How does an antibody grip a surface that is crowded with acidic side chains? Carboxylates give up their water reluctantly, so a binder has to offer them hydrogen bonds or positive charges while also covering the nonpolar groups in between. That is the problem at this largely helical site on a nucleotidyltransferase family protein from a Planctomycetota bacterium.

Target sequence: MNEPWEILRKVVAAFQVLQIDYMIVGSTAMRAYVPGRSTFDTDVLVRMTEAQLAQLSDELGDDWLLEWEPALQALRSGRMFNAIHYGTSWKLDLIPLKDSEFHKAEFRRRQLAQIGEIACYVQSVEDLVVSKLHWAKLGGSKRQIEDVRGLLRSGLELDREYIRKWSADLGLDTLLAEADSG

Starting antibody Fv: VH: QVQLVQSGGEVKKPGASVKVSCKASGYLYGRFYFSWVRQAPGQGLEWMGWIDPEDGETNYEQKFQGRVTMTTDTSTGTAYMELRSLTSDDTAVYYCARDRVYYSSDRWLLVMNVWGQGTTVTVSS VL: DIQLTQSPDSLAVSLGERATINCKSSQSLLYEKFKYNLLAWYQQKPGQPPKLLIYWASIRRSGVPDRFSGSGSGTDFTLTISSLQAEDVAVYYCQQQLEDPLTFGGGTKVDIK

In silico complex, binder last:
Amino acid sequence: MNEPWEILRKVVAAFQVLQIDYMIVGSTAMRAYVPGRSTFDTDVLVRMTEAQLAQLSDELGDDWLLEWEPALQALRSGRMFNAIHYGTSWKLDLIPLKDSEFHKAEFRRRQLAQIGEIACYVQSVEDLVVSKLHWAKLGGSKRQIEDVRGLLRSGLELDREYIRKWSADLGLDTLLAEADSG
Amino acid sequence: QVQLVQSGGEVKKPGASVKVSCKASGYLYGRFYFSWVRQAPGQGLEWMGWIDPEDGETNYEQKFQGRVTMTTDTSTGTAYMELRSLTSDDTAVYYCARDRVYYSSDRWLLVMNVWGQGTTVTVSS
Amino acid sequence: DIQLTQSPDSLAVSLGERATINCKSSQSLLYEKFKYNLLAWYQQKPGQPPKLLIYWASIRRSGVPDRFSGSGSGTDFTLTISSLQAEDVAVYYCQQQLEDPLTFGGGTKVDIK
Repeated sequence: MNEPWEILRKVVAAFQVLQIDYMIVGSTAMRAYVPGRSTFDTDVLVRMTEAQLAQLSDELGDDWLLEWEPALQALRSGRMFNAIHYGTSWKLDLIPLKDSEFHKAEFRRRQLAQIGEIACYVQSVEDLVVSKLHWAKLGGSKRQIEDVRGLLRSGLELDREYIRKWSADLGLDTLLAEADSG
Repeated sequence: QVQLVQSGGEVKKPGASVKVSCKASGYLYGRFYFSWVRQAPGQGLEWMGWIDPEDGETNYEQKFQGRVTMTTDTSTGTAYMELRSLTSDDTAVYYCARDRVYYSSDRWLLVMNVWGQGTTVTVSS
Repeated sequence: DIQLTQSPDSLAVSLGERATINCKSSQSLLYEKFKYNLLAWYQQKPGQPPKLLIYWASIRRSGVPDRFSGSGSGTDFTLTISSLQAEDVAVYYCQQQLEDPLTFGGGTKVDIK
């Protein structure tokens, strides 16, 4: 049994019980579409209240390190915060939904998909491509470009015009061309 | 599935001592305190104090200062409360509770979120 | 020490109707750093330990039915049961979480009318 998927199952169940709107993003979301590498981190975009943050802490329970003051301050300021699973050191990165047009649009387009046997809301494949290019621009990581290349070569039906449009809008054309080369 | 299981009821004479145990069953990760709360027959709830199992620090309600000792045994996950010089006014059900800690930089916020089943102590002559 | 006064001492409410319990604190329970009022509500049935329902005045503990809600600020707090069920017959206690010694209200017995 893959222990990271058991942890993801528990996290998704907590979001469902508490009715927290969420979207799995990044490398974990990529596993819904293509074979991918194991990761110790799961990034989740969330829309939650302070009451739901306290309830999430209760629901996850003592198996998790979630420091209340930093998490509350992060939620109030729209910054990322994390929870760490003690038994595995698996990190859950909780990213409050930002008030940008792209972020709001991608959240609306979140998809119900499968990661392993777990049904959960994930970033659309097109938004995942755009997000990874954007992250590569900000940090310069070649891993993000390689991930995008894998998605583009996957055989999946992709809305290429959507990807091109947003890549242009966000100044990512050169990086998209790099990922699409060959 | 965390449960607190307390020792059985006791009958004591005035002047005696009683020691009540409270064992946590299941995994206890994270930061927590134990509180002790008592309830006399037909009466409300009265907080007696808390203990920090990490370092043994205690804070007792003033009326129990000098008569109560709270301890923990981290190897067994057990908290203890000893009350000395018993009188009939000490007849009550004694509860342990686990205080979940919510970190704050200038203090810790405690919430009694799990309770033991209670231990009845009867003091009669 | 912070004193808590509950009212009424007892309350009889018809099934499906609203029950309202008040708790008044001798001083403000507002924790200014995070703007939370540090008050908890407990339910206690005969022969059972107290069960936490609400903490920080208004946060319902996970697993507590939606019909239970807490409100209030400063010194005045309310527990509301929006549609009383048979299993809600119990004594309800408020408890301040702001400073040691932690103190409880005197309790409110809720019965079916």

Numbering runs sequentially along each chain, and binder residues are marked VH or VL. All structures and outcomes here are computed, and none has been measured.

At the start, VH CDR-H3 reaches target S57, D58, D62, W68 and E69. VL CDR-L1 meets target E50 and the stretch from W68 to R76, while CDR-L2 touches Q55, E59 and W68. Each design is compared with the baseline, the best design so far.

## Design 1

How should VH Y103K rank against the baseline?

Prediction: above it. In CDR-H3, both tyrosine and lysine make a backbone-to-backbone hydrogen bond with target E69. Positive charge may suit this acidic neighborhood, although no new salt bridge appears. The change is carried forward.

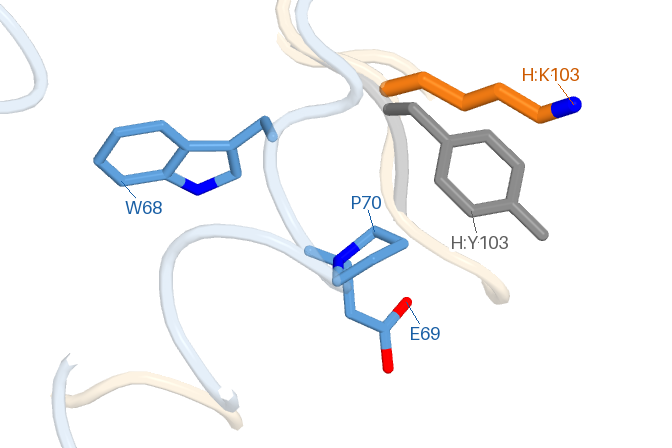
VH Y103K beside target W68, E69 and P70, with the old side chain gray, the new one orange and the target's residues blue. Throughout, dashed lines are the polar contacts of just the one model drawn; a bond that most other predictions lack is treated as absent in the text.

## Design 2

Is the combination of VH Y27I, Y102Q and N113L a gain, a loss or neutral for binding?

Prediction: a large loss. The variant has no reliable modelled placement on the target. In the baseline, VH Y102 in CDR-H3 rests against target W68, whereas VH Y27 and N113 only graze the acidic surface. Losing the aromatic contact is a plausible cause, though the changes cannot be separated.

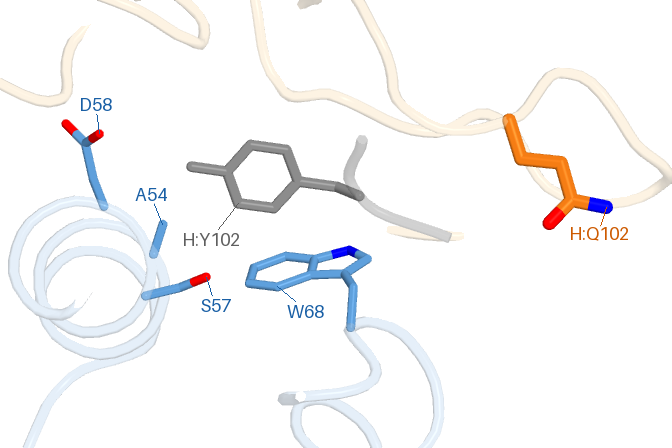
VH Y102Q laid onto the earlier pose, near target A54, S57, D58 and W68.

## Design 3

Does VL F34Y bind more tightly than the baseline?

Prediction: no, far less tightly. The phenylalanine in CDR-L1 lies against target E69 and L72, and its backbone hydrogen-bonds to target R76. Tyrosine adds only a hydroxyl, yet the complex becomes uncertain. The contacts do not explain why.

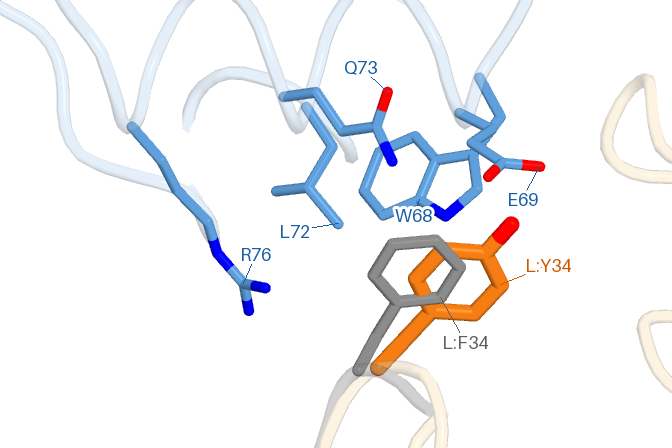
VL F34Y laid onto the earlier pose, near target E69, L72, Q73 and R76.

## Design 4

What do VH Y27M, VH S105M and VL S62P do to binding?

Prediction: they impair it severely, leaving no dependable pose. VH Y27 is peripheral, but VH S105 hydrogen-bonds to target E69, and VL S62 to target E59. Neither methionine nor proline supplies a hydroxyl, so these acids may lose their partners.

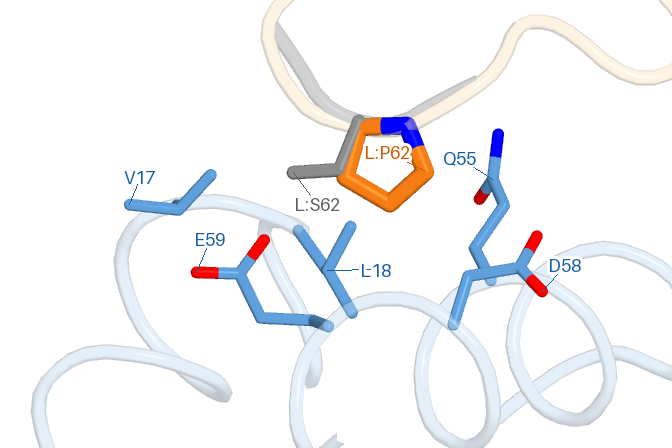
VL S62P near target Q55, D58 and E59.

## Design 5

What happens to the strength of the complex with VH E57D, Y102L and D106P?

Prediction: it falls sharply. The binding geometry is unresolved. Of the original residues, only VH Y102 has a steady contact, with target W68. Leucine may be a poor substitute for a flat ring, and proline could also distort CDR-H3.

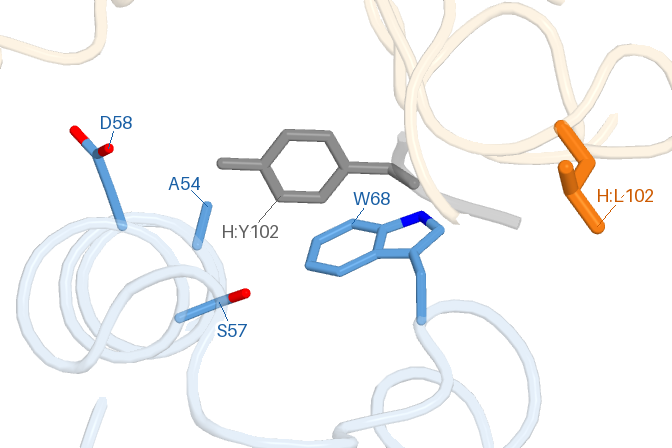
VH Y102L laid onto the earlier pose, near target A54, D58 and W68.

## Design 6

Would you expect VH R100K, VH S104D and VL Y36H to strengthen, weaken or preserve binding?

Prediction: weaken it greatly, with no credible pose. In the baseline, VH R100 hydrogen-bonds to target S57 and forms a salt bridge with D62. VL Y36 hydrogen-bonds to target E50 and touches W68. Shorter side chains might miss these partners, and VH D104 could repel nearby target E69.

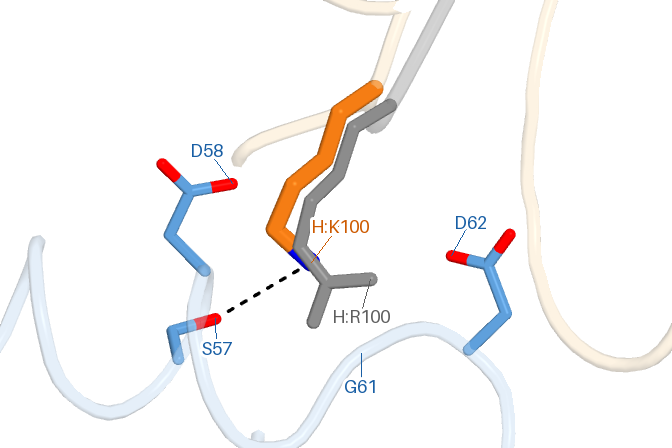
VH R100K near target S57, D58 and D62.

## Design 7

Where does a design with VL Y55P and R61H rank against the baseline?

Prediction: far below it. No clear arrangement emerges. Framework residue VL Y55 covers target A54 and hydrogen-bonds to its backbone, while VL R61 forms a salt bridge with target D58. Proline lacks that reach and histidine is mostly uncharged, so either change could be costly.

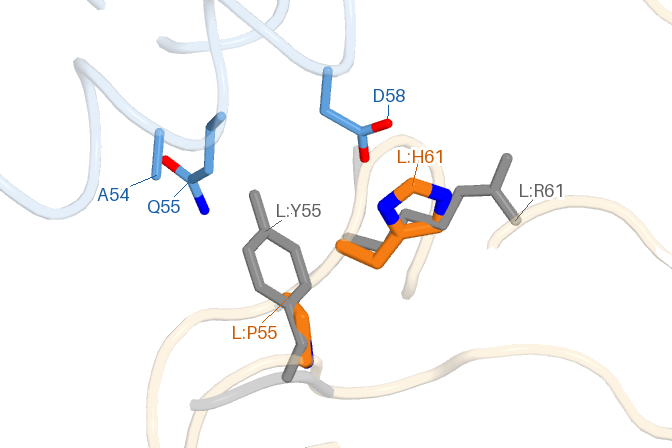
VL Y55P and R61H laid onto the earlier pose, near target A54, Q55 and D58.

## Design 8

Should VH F32Y with Y102G be labelled gain, loss or neutral?

Prediction: a heavy loss, and the docking is uncertain. VH F32 in CDR-H1 has no lasting target contact. Glycine removes the side chain that meets target W68 and may loosen CDR-H3, making it the likelier cause.

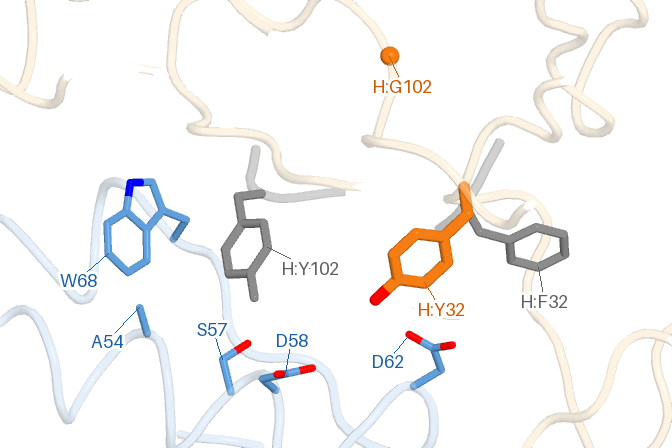
VH Y102G and F32Y laid onto the earlier pose, near target D58, D62 and W68.

## Design 9

Do VH R98H and Y102V give tighter binding than the baseline?

Prediction: no, much weaker binding. The variant cannot be placed with confidence. Histidine is unlikely to keep the salt bridge from VH R98 to target D62, and valine offers target W68 much less surface than tyrosine.

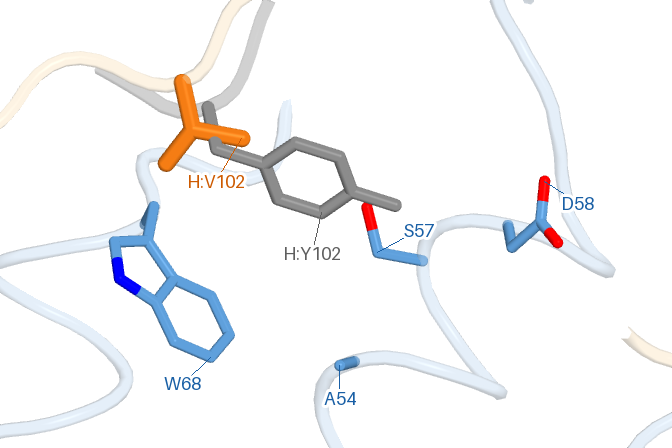
VH Y102V laid onto the earlier pose, near target A54, D58 and W68.

## Design 10

How do VH L109F and VL S62K affect binding?

Prediction: they impair it, and the pose is in doubt. VH L109 brushes target W68, and VL S62 sits against target E59, hydrogen-bonding to it. Lysine looks complementary to that acid, but it may be too long here, or the phenylalanine may crowd the tryptophan.

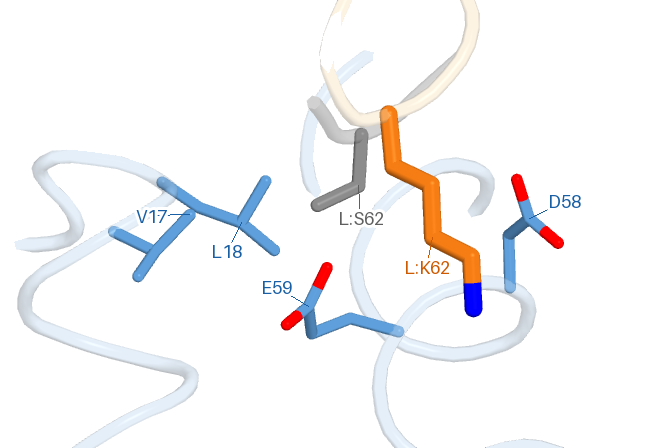
VL S62K near target V17, L18, D58 and E59.

## Design 11

What do VL F34D and S62D do to the strength of the complex?

Prediction: they weaken it markedly. No trustworthy pose remains. The ring against target E69 and L72 is gone, as is the hydroxyl that serves target E59. Each change puts a carboxylate near a glutamate, so repulsion is a reasonable suspicion.

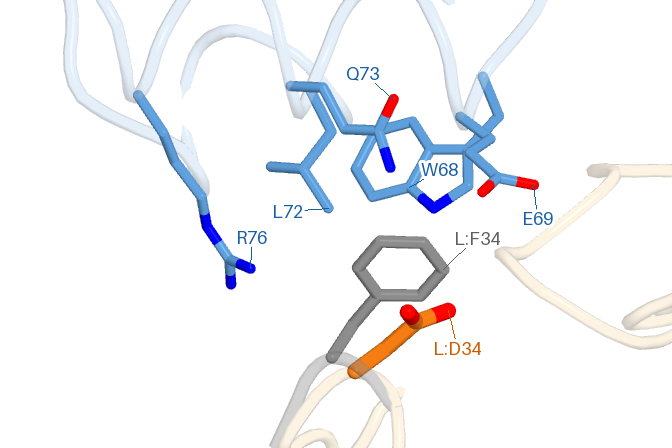
VL F34D laid onto the earlier pose, near target E69, L72 and R76.

## Design 12

What is your best estimate for VH E57D with W108F: stronger, weaker or preserved binding?

Prediction: stronger. Neither position, in CDR-H2 and CDR-H3 respectively, holds a steady target contact before or after, so the contacts leave the gain unexplained. Both changes join the baseline. VH E57D also appears in design 5, which suggests that its companions account for that loss.

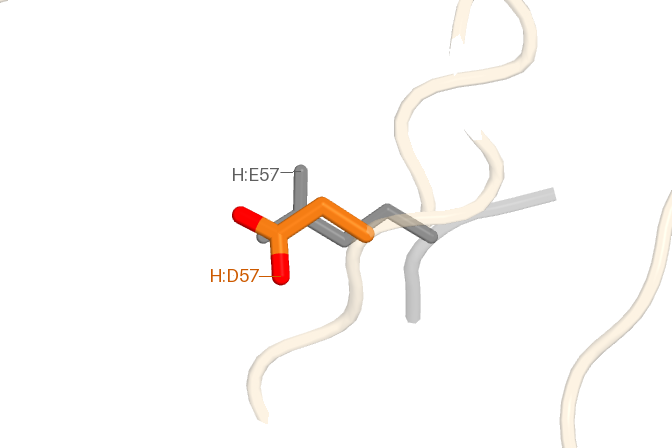
VH E57D, with no target residue close enough to be drawn.

## Design 13

How does VH Y102R with VL I59T rank against the baseline?

Prediction: far below it, without a settled pose. Arginine replaces the ring against target W68, and threonine shrinks the CDR-L2 side chain covering target A51 and Q55. Added positive charge apparently cannot make up for the altered packing.

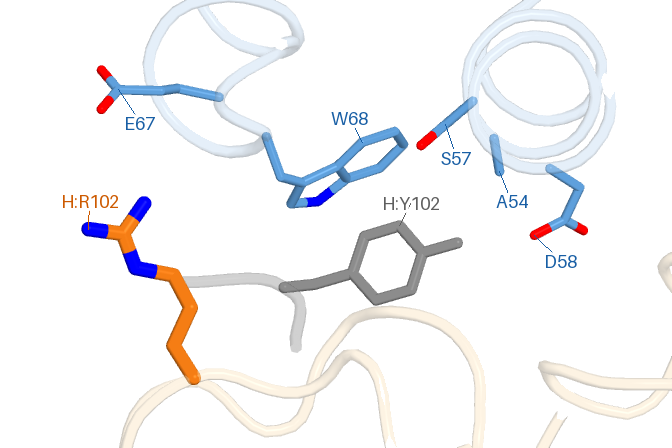
VH Y102R laid onto the earlier pose, near target D58, E67 and W68.

## Design 14

Taken together, are VH Y33V, VH R100K and VL F34Y a gain, a loss or neutral?

Prediction: a gain. VL Y34 keeps the phenylalanine's contacts with target W68, E69 and L72 and its backbone bond to R76. It also leans on R76 and adds hydrogen bonds to target E69 and Q73. VH K100 trades the arginine's salt bridges with target D58 and D62 for a hydrogen bond and packing at S57. VH position 33 makes no steady contact either way.

The new hydrogen bonds are an attractive explanation, but VL F34Y alone fares badly in design 3, and VH R100K is part of the loss in design 6. Their effects may depend on the surrounding sequence, and no single change can take the credit. All three are carried forward.

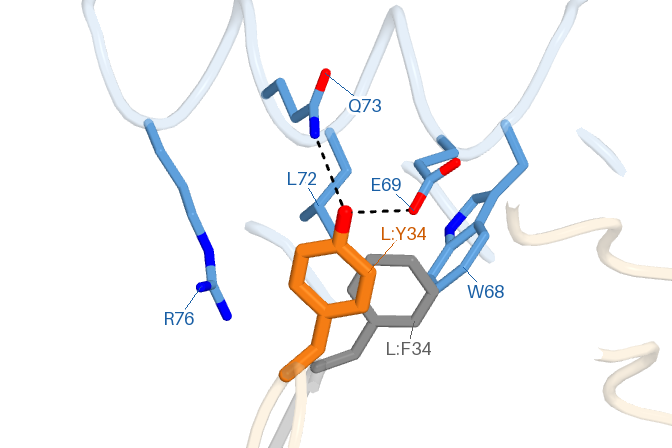
VL F34Y among target W68, E69, L72, Q73 and R76.

## Design 15

With VH L109G, VL Y55W and VL I59R, is binding tighter than in the baseline?

Prediction: no, far weaker. The placement becomes unreliable. VH L109 rests on target W68, VL Y55 on A54, and VL I59 on A51 and Q55. Glycine could leave a gap, while tryptophan and arginine could overcrowd the helix.

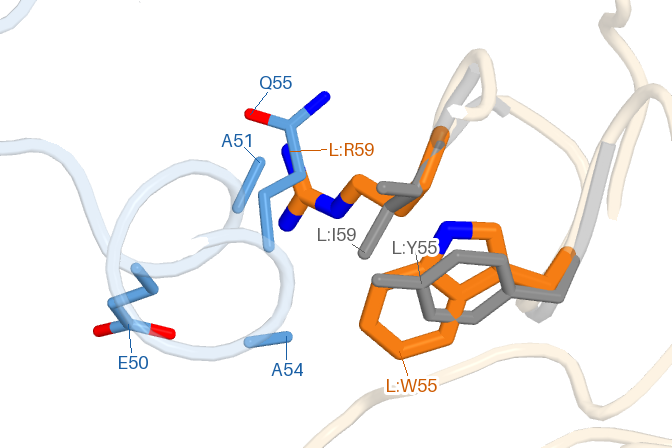
VL Y55W and I59R laid onto the earlier pose, near target A51, A54 and Q55.

## Design 16

What effect do VH L28M, VH Y29D and VL I59S have on binding?

Prediction: they impair it greatly. The antibody takes a different pose, in which none of these positions holds steady contact. Previously VH L28 grazes target D62, VH Y29 lies against Y86, and VL I59 covers A51 and Q55. Losing nonpolar surface on both chains may release the original grip.

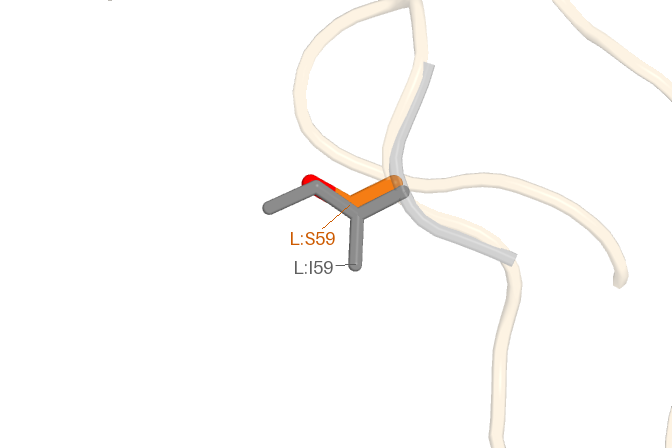
VL I59S with the old binder laid onto the new pose and no target residue close enough to be drawn.

## Design 17

How does the strength of the complex respond to VH Y27R and Y102K?

Prediction: it drops steeply, with no convincing pose. VH Y27 only skims target D62, but VH Y102 now touches both target A54 and W68 and hydrogen-bonds to the A54 backbone. A flexible lysine probably cannot reproduce that fit.

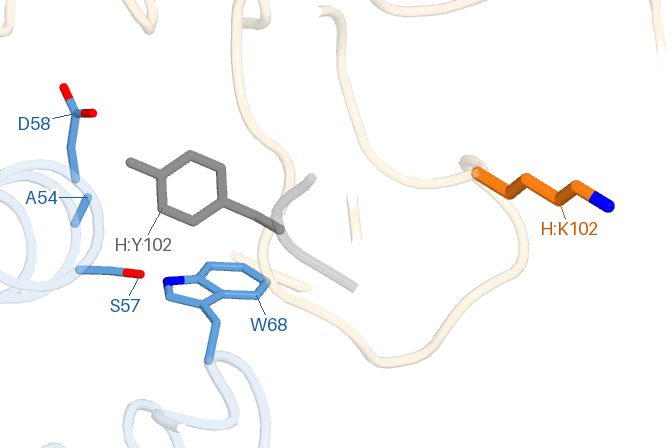
VH Y102K laid onto the earlier pose, near target A54, D58 and W68.

## What this target asks of a binder

The best design overall is design 14, carrying VH Y33V, E57D, R100K, Y103K and W108F with VL F34Y. It is predicted to bind far better than the start, with moderate confidence in the modelled interface.

Final sequence: VH: QVQLVQSGGEVKKPGASVKVSCKASGYLYGRFVFSWVRQAPGQGLEWMGWIDPEDGDTNYEQKFQGRVTMTTDTSTGTAYMELRSLTSDDTAVYYCARDKVYKSSDRFLLVMNVWGQGTTVTVSS VL: DIQLTQSPDSLAVSLGERATINCKSSQSLLYEKYKYNLLAWYQQKPGQPPKLLIYWASIRRSGVPDRFSGSGSGTDFTLTISSLQAEDVAVYYCQQQLEDPLTFGGGTKVDIK

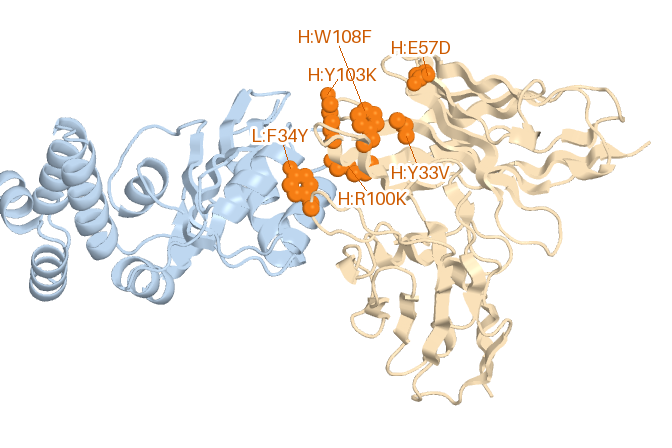
The whole final complex, with the target pale blue, the binder pale orange and side chains that differ from the start as orange spheres.

The predictions favor an aromatic and aliphatic core around target W68 and A54, built from VH Y102 and L109 and VL Y36, Y55 and W56. Beside it, VL I59 covers target A51 and Q55, and VH Y29 meets target Y86. VL position 34 suits a ring against target L72, with tyrosine favored only alongside the other final changes.

Around that core, they favor positive or hydrogen-bonding partners for the acids. VH R98 pairs with target D62, VL R61 and VH N113 with D58, and VL S62 with E59. VL K33 and VH S104 and S105 serve target E69, while VH K100 engages target S57.

They disfavor new carboxylates facing the target's acids, and trading fitted side chains for charge. Every design that replaces VH Y102 or VL Y55, I59 or S62 is predicted to bind worse. Each of those carries other changes too, so the case for keeping these residues rests on repetition, and it is strongest for VH Y102.